User: The target is a CdiI immunity protein domain-containing protein from Luteitalea sp.

Target sequence: MRSRKARTQGKRRRAKPVLVAVFPELTQVLQGYLHEDFGIEHGSAHEAIAAYRADASDEERARFNREVGRFLRMVHGARISAIRRILARDFRSAWAPRSVAELRSVLFDREDESKSL

Starting minibinder: MSEEEEELLRDIKEAMRILEERAERILEYEPSGEIVDTIEFIRRALRGTSLKQALRDLRKIKYLFWKLGIEPPEIEEVLKKRREFYKRIKSQ

Structure prediction before any mutation:
């Protein structure tokens, strides 16, 4: 008798396939620009995102901006260490932002979120 | 462009050609829109003449194969050569 597929409602250990599927453009940027050599290739995380925005079409940039907004809402209130784990484990990015302010600054490609204060 | 950069561009293009052939074989056995899009992207990337763009394109190809469950060693070999070249220049 062939085994049926397990129907265990066990605890989910990871959400990798869900996050990648929900954030396709953000994943492409985090892997393709904020990769392990981004310092050599681009200089900084800001410059890596600037390079993406220069390479991208208007439609790709619009998708990226929507996905960044959704991602930042999803991680709202999380500690930066938890966000770093999500970036490293689920998105396989080499970028480890030091703070939520840096996270927002880089992903929005804005000089400084603090200037608005 | 320096002779070393021209050599790196040739190495990138060779990796891209190998990966185009691999993607075409995958298309034969397991057709999908993702594999068609991957092939089309590689073909477009092969027409480029800029080292900077070729490196970015190679990163996107790596991502596209990763979505297919594949991590091709040809890309890592080229990226390793770039790292070694860059370290040599920086260390003087």
């Amino acid at each position: 008798m062939r085994s049926r597929k397990a129907r265990t409602q066990g605890k989910r250990r990871r959400a990798k396939p869900v996050l990648v599927a929900v954030f396709p453009e953000l994943t492409q940027v985090l892997q393709g620009y904020l990769h392990e050599d981004f310092g050599i290739e681009h200089g900084s995380a800001h410059e890596a995102i600037a390079a993406y925005r220069a390479d991208a079409s208007d439609e790709e940039r619009a998708r990226f901006n929507r996905e960044v907004g959704r991602f930042l809402r999803m991680v709202h209130g999380a500690r930066i260490s938890a966000i770093r784990r999500i970036l490293a484990r689920d998105f396989r990015s080499a970028w480890a932002p030091r703070s939520v302010a840096e996270l927002r600054s880089v992903l929005f490609d804005r000089e400084d979120e603090s200037k608005s204060l | 462009m320096s002779e070393e950069e021209e050599e790196l561009l040739r190495d990138i293009k060779e990796a891209m050609r190998i990966l185009e052939e691999r993607a075409e074989r995958i298309l034969e056995y397991e057709p999908s829109g993702e594999i068609v899009d991957t092939i089309e992207f590689i073909r477009r990337a092969l027409r480029g003449t800029s080292l900077k763009q070729a490196l970015r394109d190679l990163r996107k190809i790596k991502y596209l194969f990763w979505k297919l469950g594949i991590e091709p060693p040809e890309i890592e070999e080229v990226l390793k050569k770039r790292r070694e070249f860059y370290k040599r220049i920086k260390s003087q």

Expert: Every structure and effect on binding described here comes from computation, not experiment.

User: Leu55, in the binder's third helix, grazes target Glu41. Up, down or flat: predicted binding with arginine in its place?

Expert: Down. Arginine also only grazes Glu41. The pose shifts, and binder Tyr86 gains target Glu41 while binder Trp66 loses target Gln31, which may be the cost.

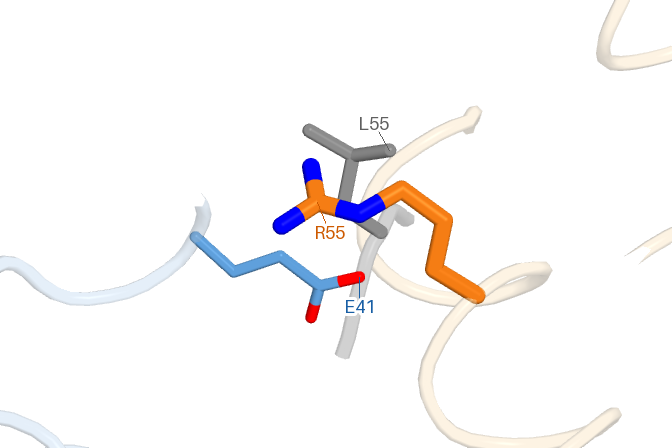
Arginine in place of binder Leu55 near target Glu41, with old side chain gray, new orange and target blue. The close-ups each come from a single predicted structure, whose polar contacts are dashed; the discussion ignores those that don't recur across predictions.

User: Binder Trp66 packs against target Val20, Gln31 and Arg92, and the binder's loop residue Glu71 forms a salt bridge with that arginine. Would tyrosine in place of Trp66, with valine in place of Glu71, change predicted binding?

Expert: Yes, it becomes far weaker, and no reliable pose emerges. A smaller ring and a lost charge could both loosen the hold on Arg92.

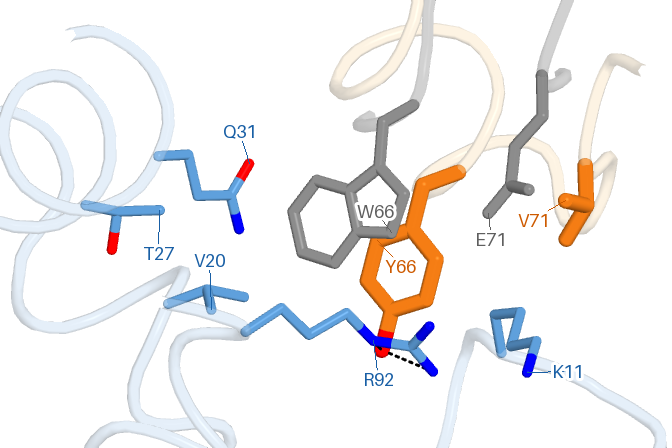
Binder Tyr66 and Val71 mutations, with target Val20, Gln31 and Arg92.

User: Binder Arg59 and Arg83, in the third and fourth helices, both pair with target Glu36 and Asp37; Arg59 also contacts target Gly32 and His35. Would glutamine in place of Arg59, plus leucine in place of Arg83, make a stronger or weaker candidate?

Expert: Much weaker, it seems. The mutant has no dependable docking position, probably because the acidic loop loses both positive partners.

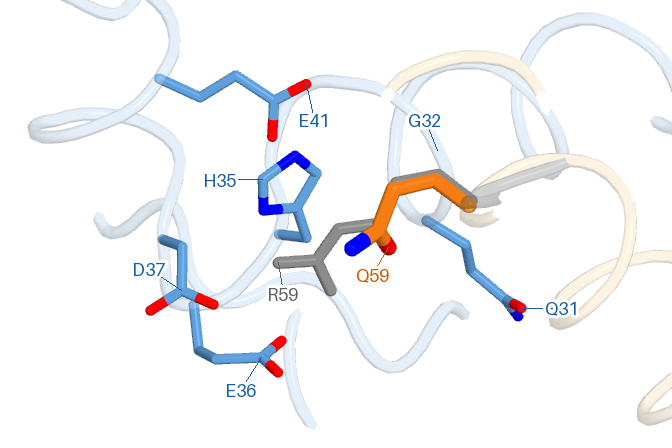
Glutamine in place of binder Arg59, overlaid on the earlier pose, with target His35, Glu36 and Asp37.

User: Binder Tyr63 lies against target Thr27, Gln28 and Gln31 and hydrogen-bonds to Pro24's backbone; binder Tyr86 rests on target Ile40. How does phenylalanine in place of Tyr63, with leucine in place of Tyr86, alter recognition?

Expert: Predicted recognition improves, making this the incumbent. Phe63 keeps the packing without the hydrogen bond, and Leu86 covers target Ile40 and Glu41. In a shifted pose, binder Trp66 loses target Gln31, but binder Lys87 and Lys90 reach Ile40, Lys90 also bonding to its backbone. A closer fit around Ile40 may explain the gain, though neither mutation is isolated.

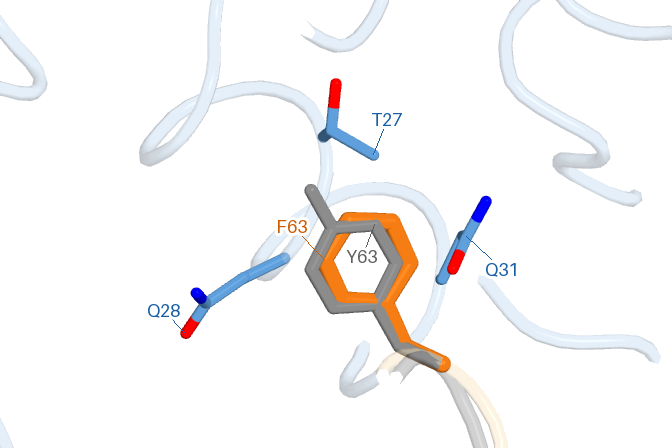
Phenylalanine in place of binder Tyr63, old binder overlaid on the new pose, with target Thr27, Gln28 and Gln31.

User: Binder Gln53, in the third helix, has no lasting target contact. Briefly, what is the expected effect of lysine in its place?

Expert: Essentially none, so the incumbent stays. The pose moves, but lysine finds no steady partner either.

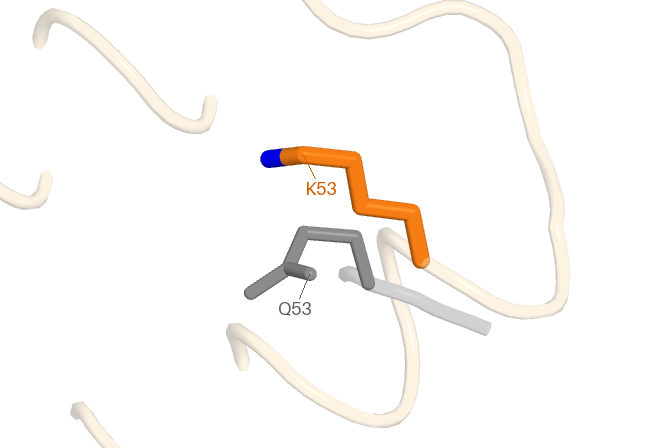
Lysine in place of binder Gln53, with no target residue close enough to draw.

User: Binder Lys60 leans on target Gln28, and binder Arg83 pairs with target Glu36 and Asp37. Up, down or flat: predicted binding with arginine in place of Lys60 and aspartate in place of Arg83?

Expert: Sharply down, with no credible pose. Aspartate facing two acids is the likelier culprit, since like charges repel.

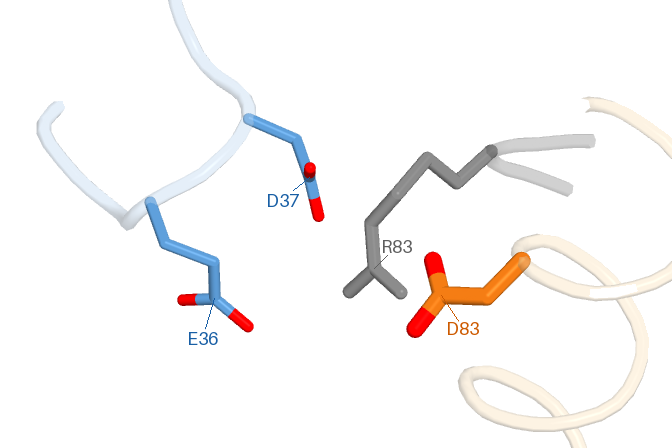
Aspartate in place of binder Arg83, with target Glu36 and Asp37.

User: Binder Lys52 and Leu55 currently make no steady target contact. Would arginine in place of Lys52, with isoleucine in place of Leu55, change predicted binding from the incumbent's?

Expert: Yes, it strengthens, and both are kept. Arg52 finds no partner and Ile55 just brushes target Glu41, so the contacts hardly explain the gain.

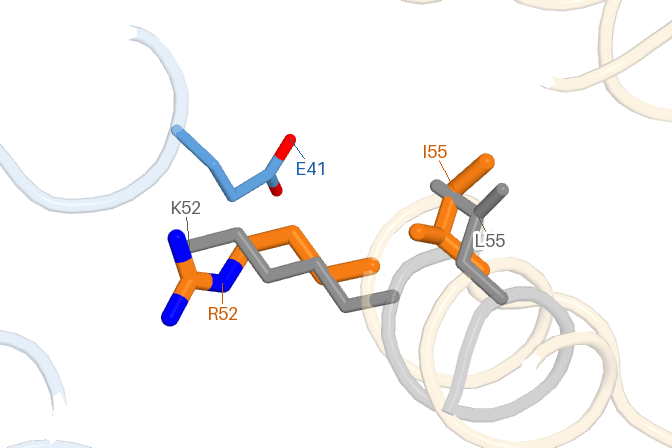
Binder Arg52 and Ile55 mutations, with target Glu41.

User: Binder Leu86, in the fourth helix, covers target Ile40 and Glu41. Would glutamate in its place make a stronger or weaker candidate?

Expert: Far weaker, it seems, with no trustworthy pose. A carboxylate probably suits neither greasy Ile40 nor acidic Glu41.

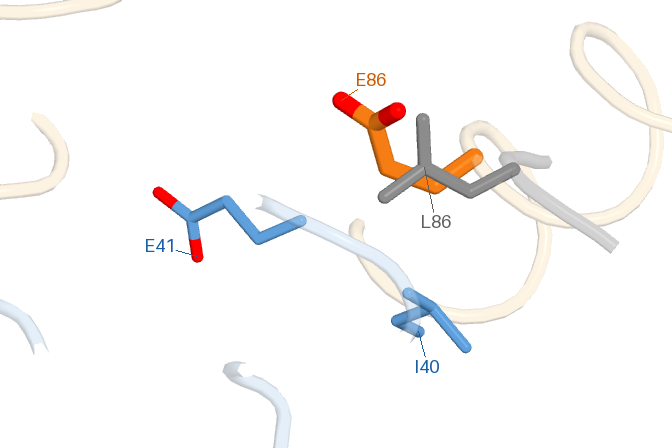
Glutamate in place of binder Leu86, with target Ile40 and Glu41.

User: On the same helix, binder Arg82 forms a salt bridge with target Glu41. How does glutamine in its place alter recognition?

Expert: Modelled recognition improves, and Gln82 joins the incumbent. It only skims Glu41, while binder Phe63 gains packing on target Gln28 and binder Lys62 loses a salt bridge to target Glu36. The bridge to Glu41 appears dispensable, but the reason for the gain is unclear.

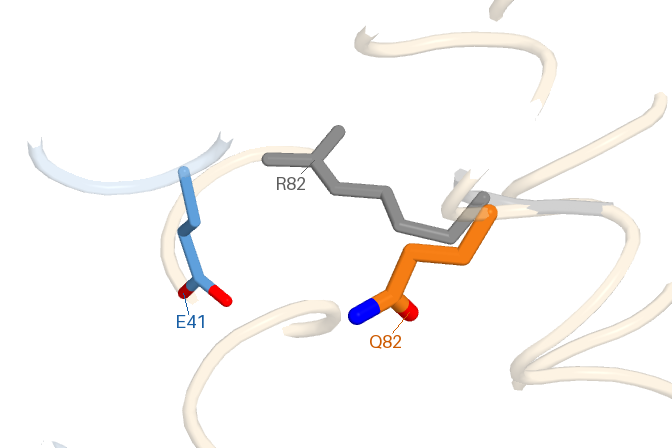
Glutamine in place of binder Arg82, with target Glu41.

User: Binder Ile55 now packs against target Glu41, and binder Trp66 against target Val20, Thr27, Gln31 and Arg92. What is the expected effect of arginine in place of Ile55 and leucine in place of Trp66?

Expert: Binding is expected to diminish greatly. Arg55 gains a salt bridge to Glu41, but Leu66 retains only a faint touch on Arg92, and binder Glu71 loses its bridge there. Leucine probably cannot span the tryptophan's patch, though Arg55 also fared badly alone.

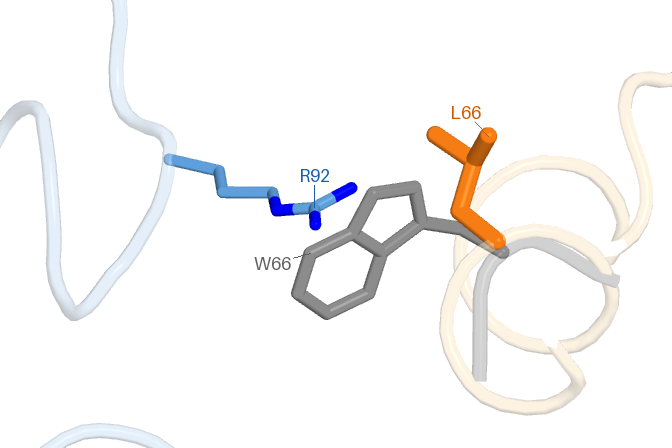
Leucine in place of binder Trp66, old binder overlaid on the new pose, with target Arg92.

User: Binder Glu71 pairs with target Arg92, and binder Lys87 grazes target Ile40. Up, down or flat: predicted binding with lysine in place of Glu71 and arginine in place of Lys87?

Expert: Steeply down. Lys71 has no stable contact, although Arg87 packs against Ile40 and binder Arg56 gains a hydrogen bond to target Tyr33. Reversing the charge facing Arg92 likely outweighs those additions.

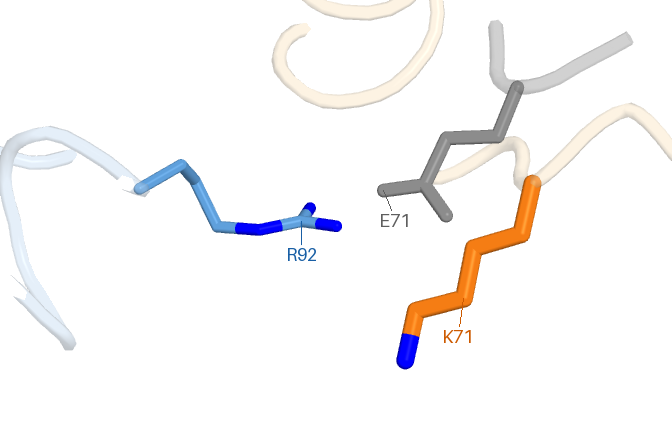
Lysine in place of binder Glu71, with target Arg92.

User: The binder's loop residue Glu30 has no steady target contact, whereas binder Arg59 engages target Gly32, His35, Glu36 and Asp37. Would glutamine in place of Glu30, with lysine in place of Arg59, change predicted binding?

Expert: Yes, it becomes much weaker. Gln30 stays unengaged, and Lys59 turns to target Gly32, Tyr33 and Glu41. The pose shifts: despite new contacts elsewhere, binder Arg83 loses Glu36, and binder Leu86 and Lys90 leave target Ile40. Charge alone seems insufficient at 59, where arginine's broad guanidinium group can hold several partners.

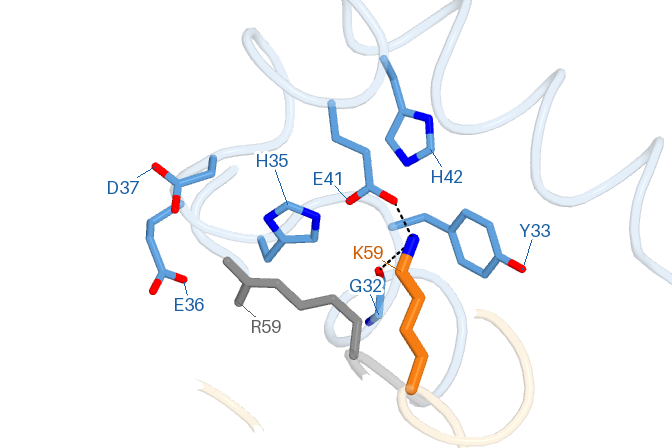
Lysine in place of binder Arg59, with target Gly32, Tyr33, His35, Glu36, Asp37 and Glu41.

User: Would tyrosine in place of the unengaged binder Glu30, plus serine in place of binder Trp66, which covers target Val20, Thr27, Gln31 and Arg92, make a stronger or weaker candidate?

Expert: Much weaker, it seems. Tyr30 finds no partner, and Ser66 scarcely reaches Arg92. Every mutant shrinking residue 66 has fared badly, suggesting the large ring matters, though each carries a second mutation.

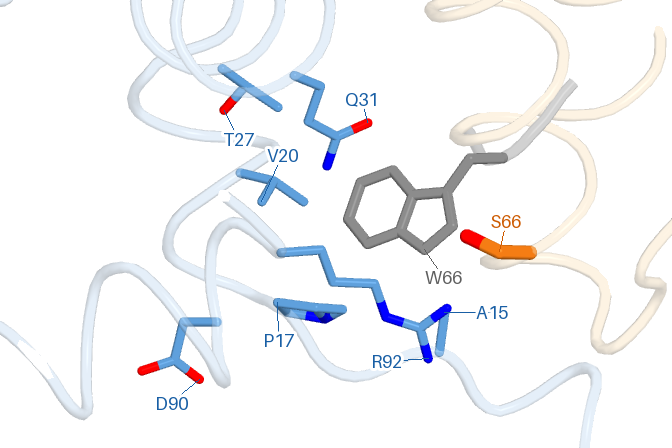
Serine in place of binder Trp66, with target Val20, Thr27, Gln31 and Arg92.

User: Binder Lys67, late in the third helix, and Ile70, in the following loop, lack steady target contacts. How does leucine in place of Lys67, with valine in place of Ile70, alter recognition?

Expert: Predicted recognition improves, and both carry forward. Leu67 settles against target Val20, and Val70 brushes target Arg12 and Arg13. Extending the hydrophobic patch beside binder Trp66 plausibly helps, though the mutations share the credit.

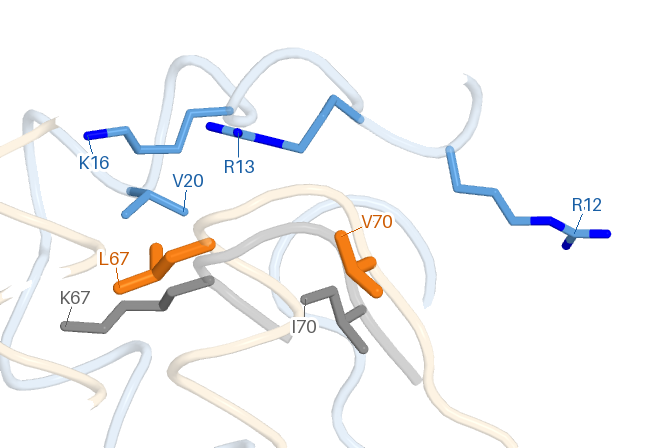
Binder Leu67 and Val70 mutations, with target Arg12, Arg13, Lys16 and Val20.

User: Binder Gln82 skims target Glu41, and binder Ile89 has no lasting contact. What is the expected effect of phenylalanine in place of Gln82 and glutamine in place of Ile89?

Expert: Binding is expected to diminish. Phe82 packs against Glu41, while Gln89 stays free. Among other rearrangements, binder Arg59 abandons target Glu36 and Asp37 for Glu41, probably a poor trade.

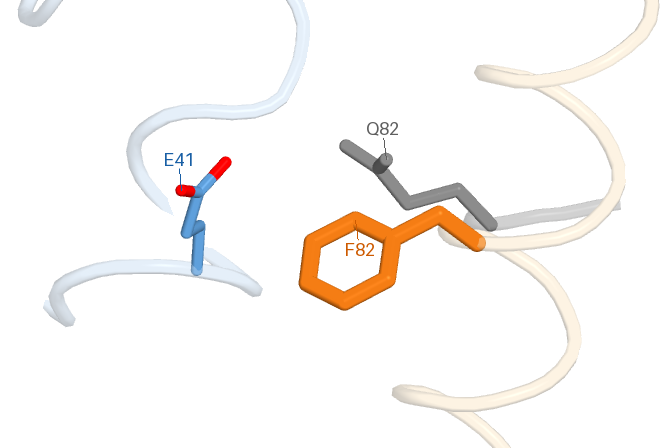
Phenylalanine in place of binder Gln82, with target Glu41.

User: Binder Leu68 has no steady target contact; binder Lys90 lies on target Ile40 and hydrogen-bonds to Gly39's backbone. Up, down or flat: predicted binding with methionine in place of Leu68 and leucine in place of Lys90?

Expert: Down. Met68 makes no contact, and Leu90 keeps the packing but cannot supply that hydrogen bond, a plausible cause. Binder Lys87 also replaces binder Arg83 against Ile40.

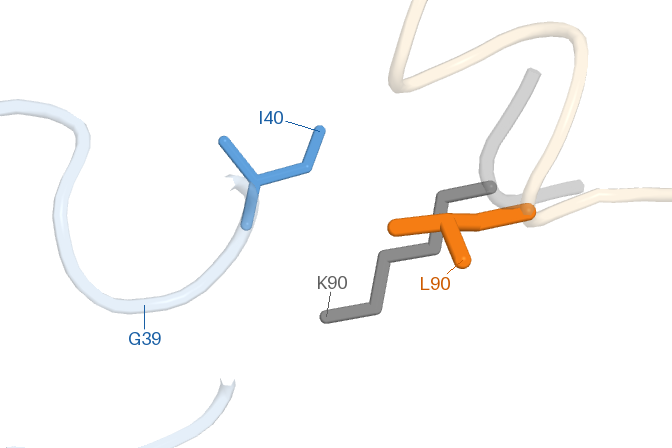
Leucine in place of binder Lys90, with target Gly39 and Ile40.

User: Neither binder Ile61 nor Leu68, both in the third helix, steadily touches the target. Would valine in place of Ile61, with methionine in place of Leu68, change predicted binding?

Expert: No, essentially not, and the incumbent stands. Neither engages the target. Met68 seems tolerated, which points toward Leu90 as the previous mutant's problem.

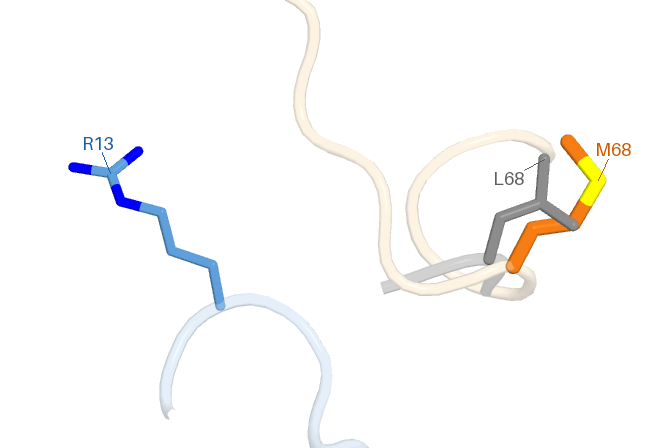
Methionine in place of binder Leu68, with target Arg13.

User: Binder Glu30 now grazes target Gly10, and binder Leu67 rests on target Val20. Would alanine in place of Glu30, plus phenylalanine in place of Leu67, make a stronger or weaker candidate?

Expert: Weaker, it seems. Ala30 loses its touch, while Phe67 reaches target Lys16 as well as Val20. Binder Ile55 gains target Glu41, but binder Glu71 trades its bridge with target Arg92 for packing on target Arg14. The bulkier ring may disturb that pairing.

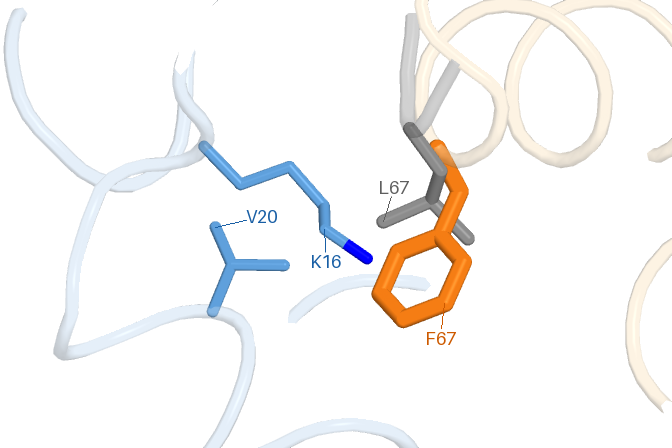
Phenylalanine in place of binder Leu67, with target Lys16 and Val20.

User: Binder Arg83 pairs with target Glu36 and Asp37 and touches Ile40; binder Leu86 covers target Ile40 and Glu41. How does lysine in place of Arg83, with arginine in place of Leu86, alter recognition?

Expert: Predicted recognition worsens greatly. Lys83 keeps Asp37 and Ile40, and Arg86 lies on Ile40, bonding to its backbone and Glu41's. But Lys83 and binder Arg59 both lose Glu36, with Arg59 gaining Glu41. Leaving Glu36 without those partners probably hurts.

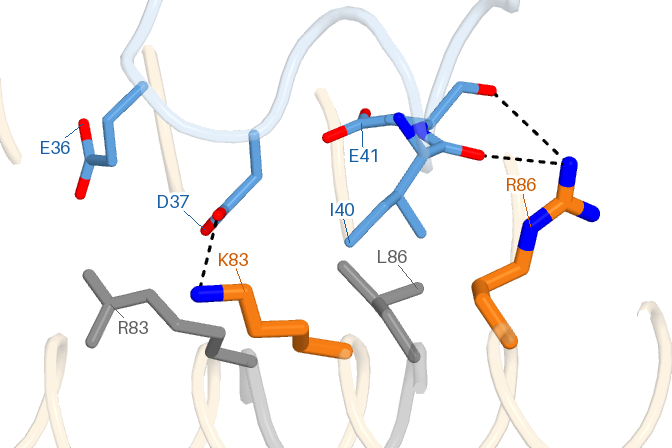
Binder Lys83 and Arg86 mutations, with target Glu36, Asp37, Ile40 and Glu41.

User: Which design comes out best, and what does this target want?

Expert: The best carries Arg52, Ile55, Phe63, Leu67, Val70, Gln82 and Leu86. It has a confidently modelled interface and is predicted to bind far better than the start.

Final sequence: MSEEEEELLRDIKEAMRILEERAERILEYEPSGEIVDTIEFIRRALRGTSLRQAIRDLRKIKFLFWLLGVEPPEIEEVLKKQREFLKRIKSQ

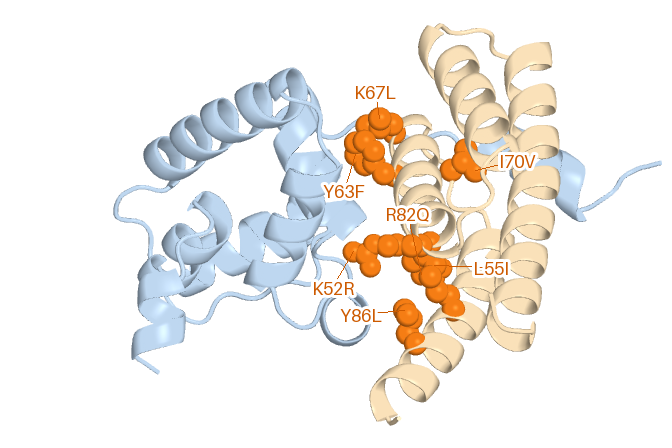
The final complex, target pale blue and binder pale orange, with changed side chains as orange spheres.

The predictions favor arginines at binder positions 59 and 83, both holding target Glu36 and Asp37. At the other end, they favor binder Trp66 across target Val20, Gln31 and Arg92, with Leu67 on Val20 and an acid at 71 pairing with Arg92. Between these, binder Phe63 lies on target Thr27, Gln28 and Gln31, while binder Arg56, never varied, pairs with target Asp55. Around target Ile40, they favor leucine at binder 86 and lysine at 90, which also reaches the target's backbone.

They disfavor replacing Arg59 or Arg83, even with lysine, shrinking Trp66, removing the acid at 71, or putting a charge at 86, though most of this evidence comes from paired mutations. Salt bridges to target Glu41 appear dispensable, and added contacts seem a poor bargain whenever they cost the pairings with target Glu36, Asp37 or Arg92.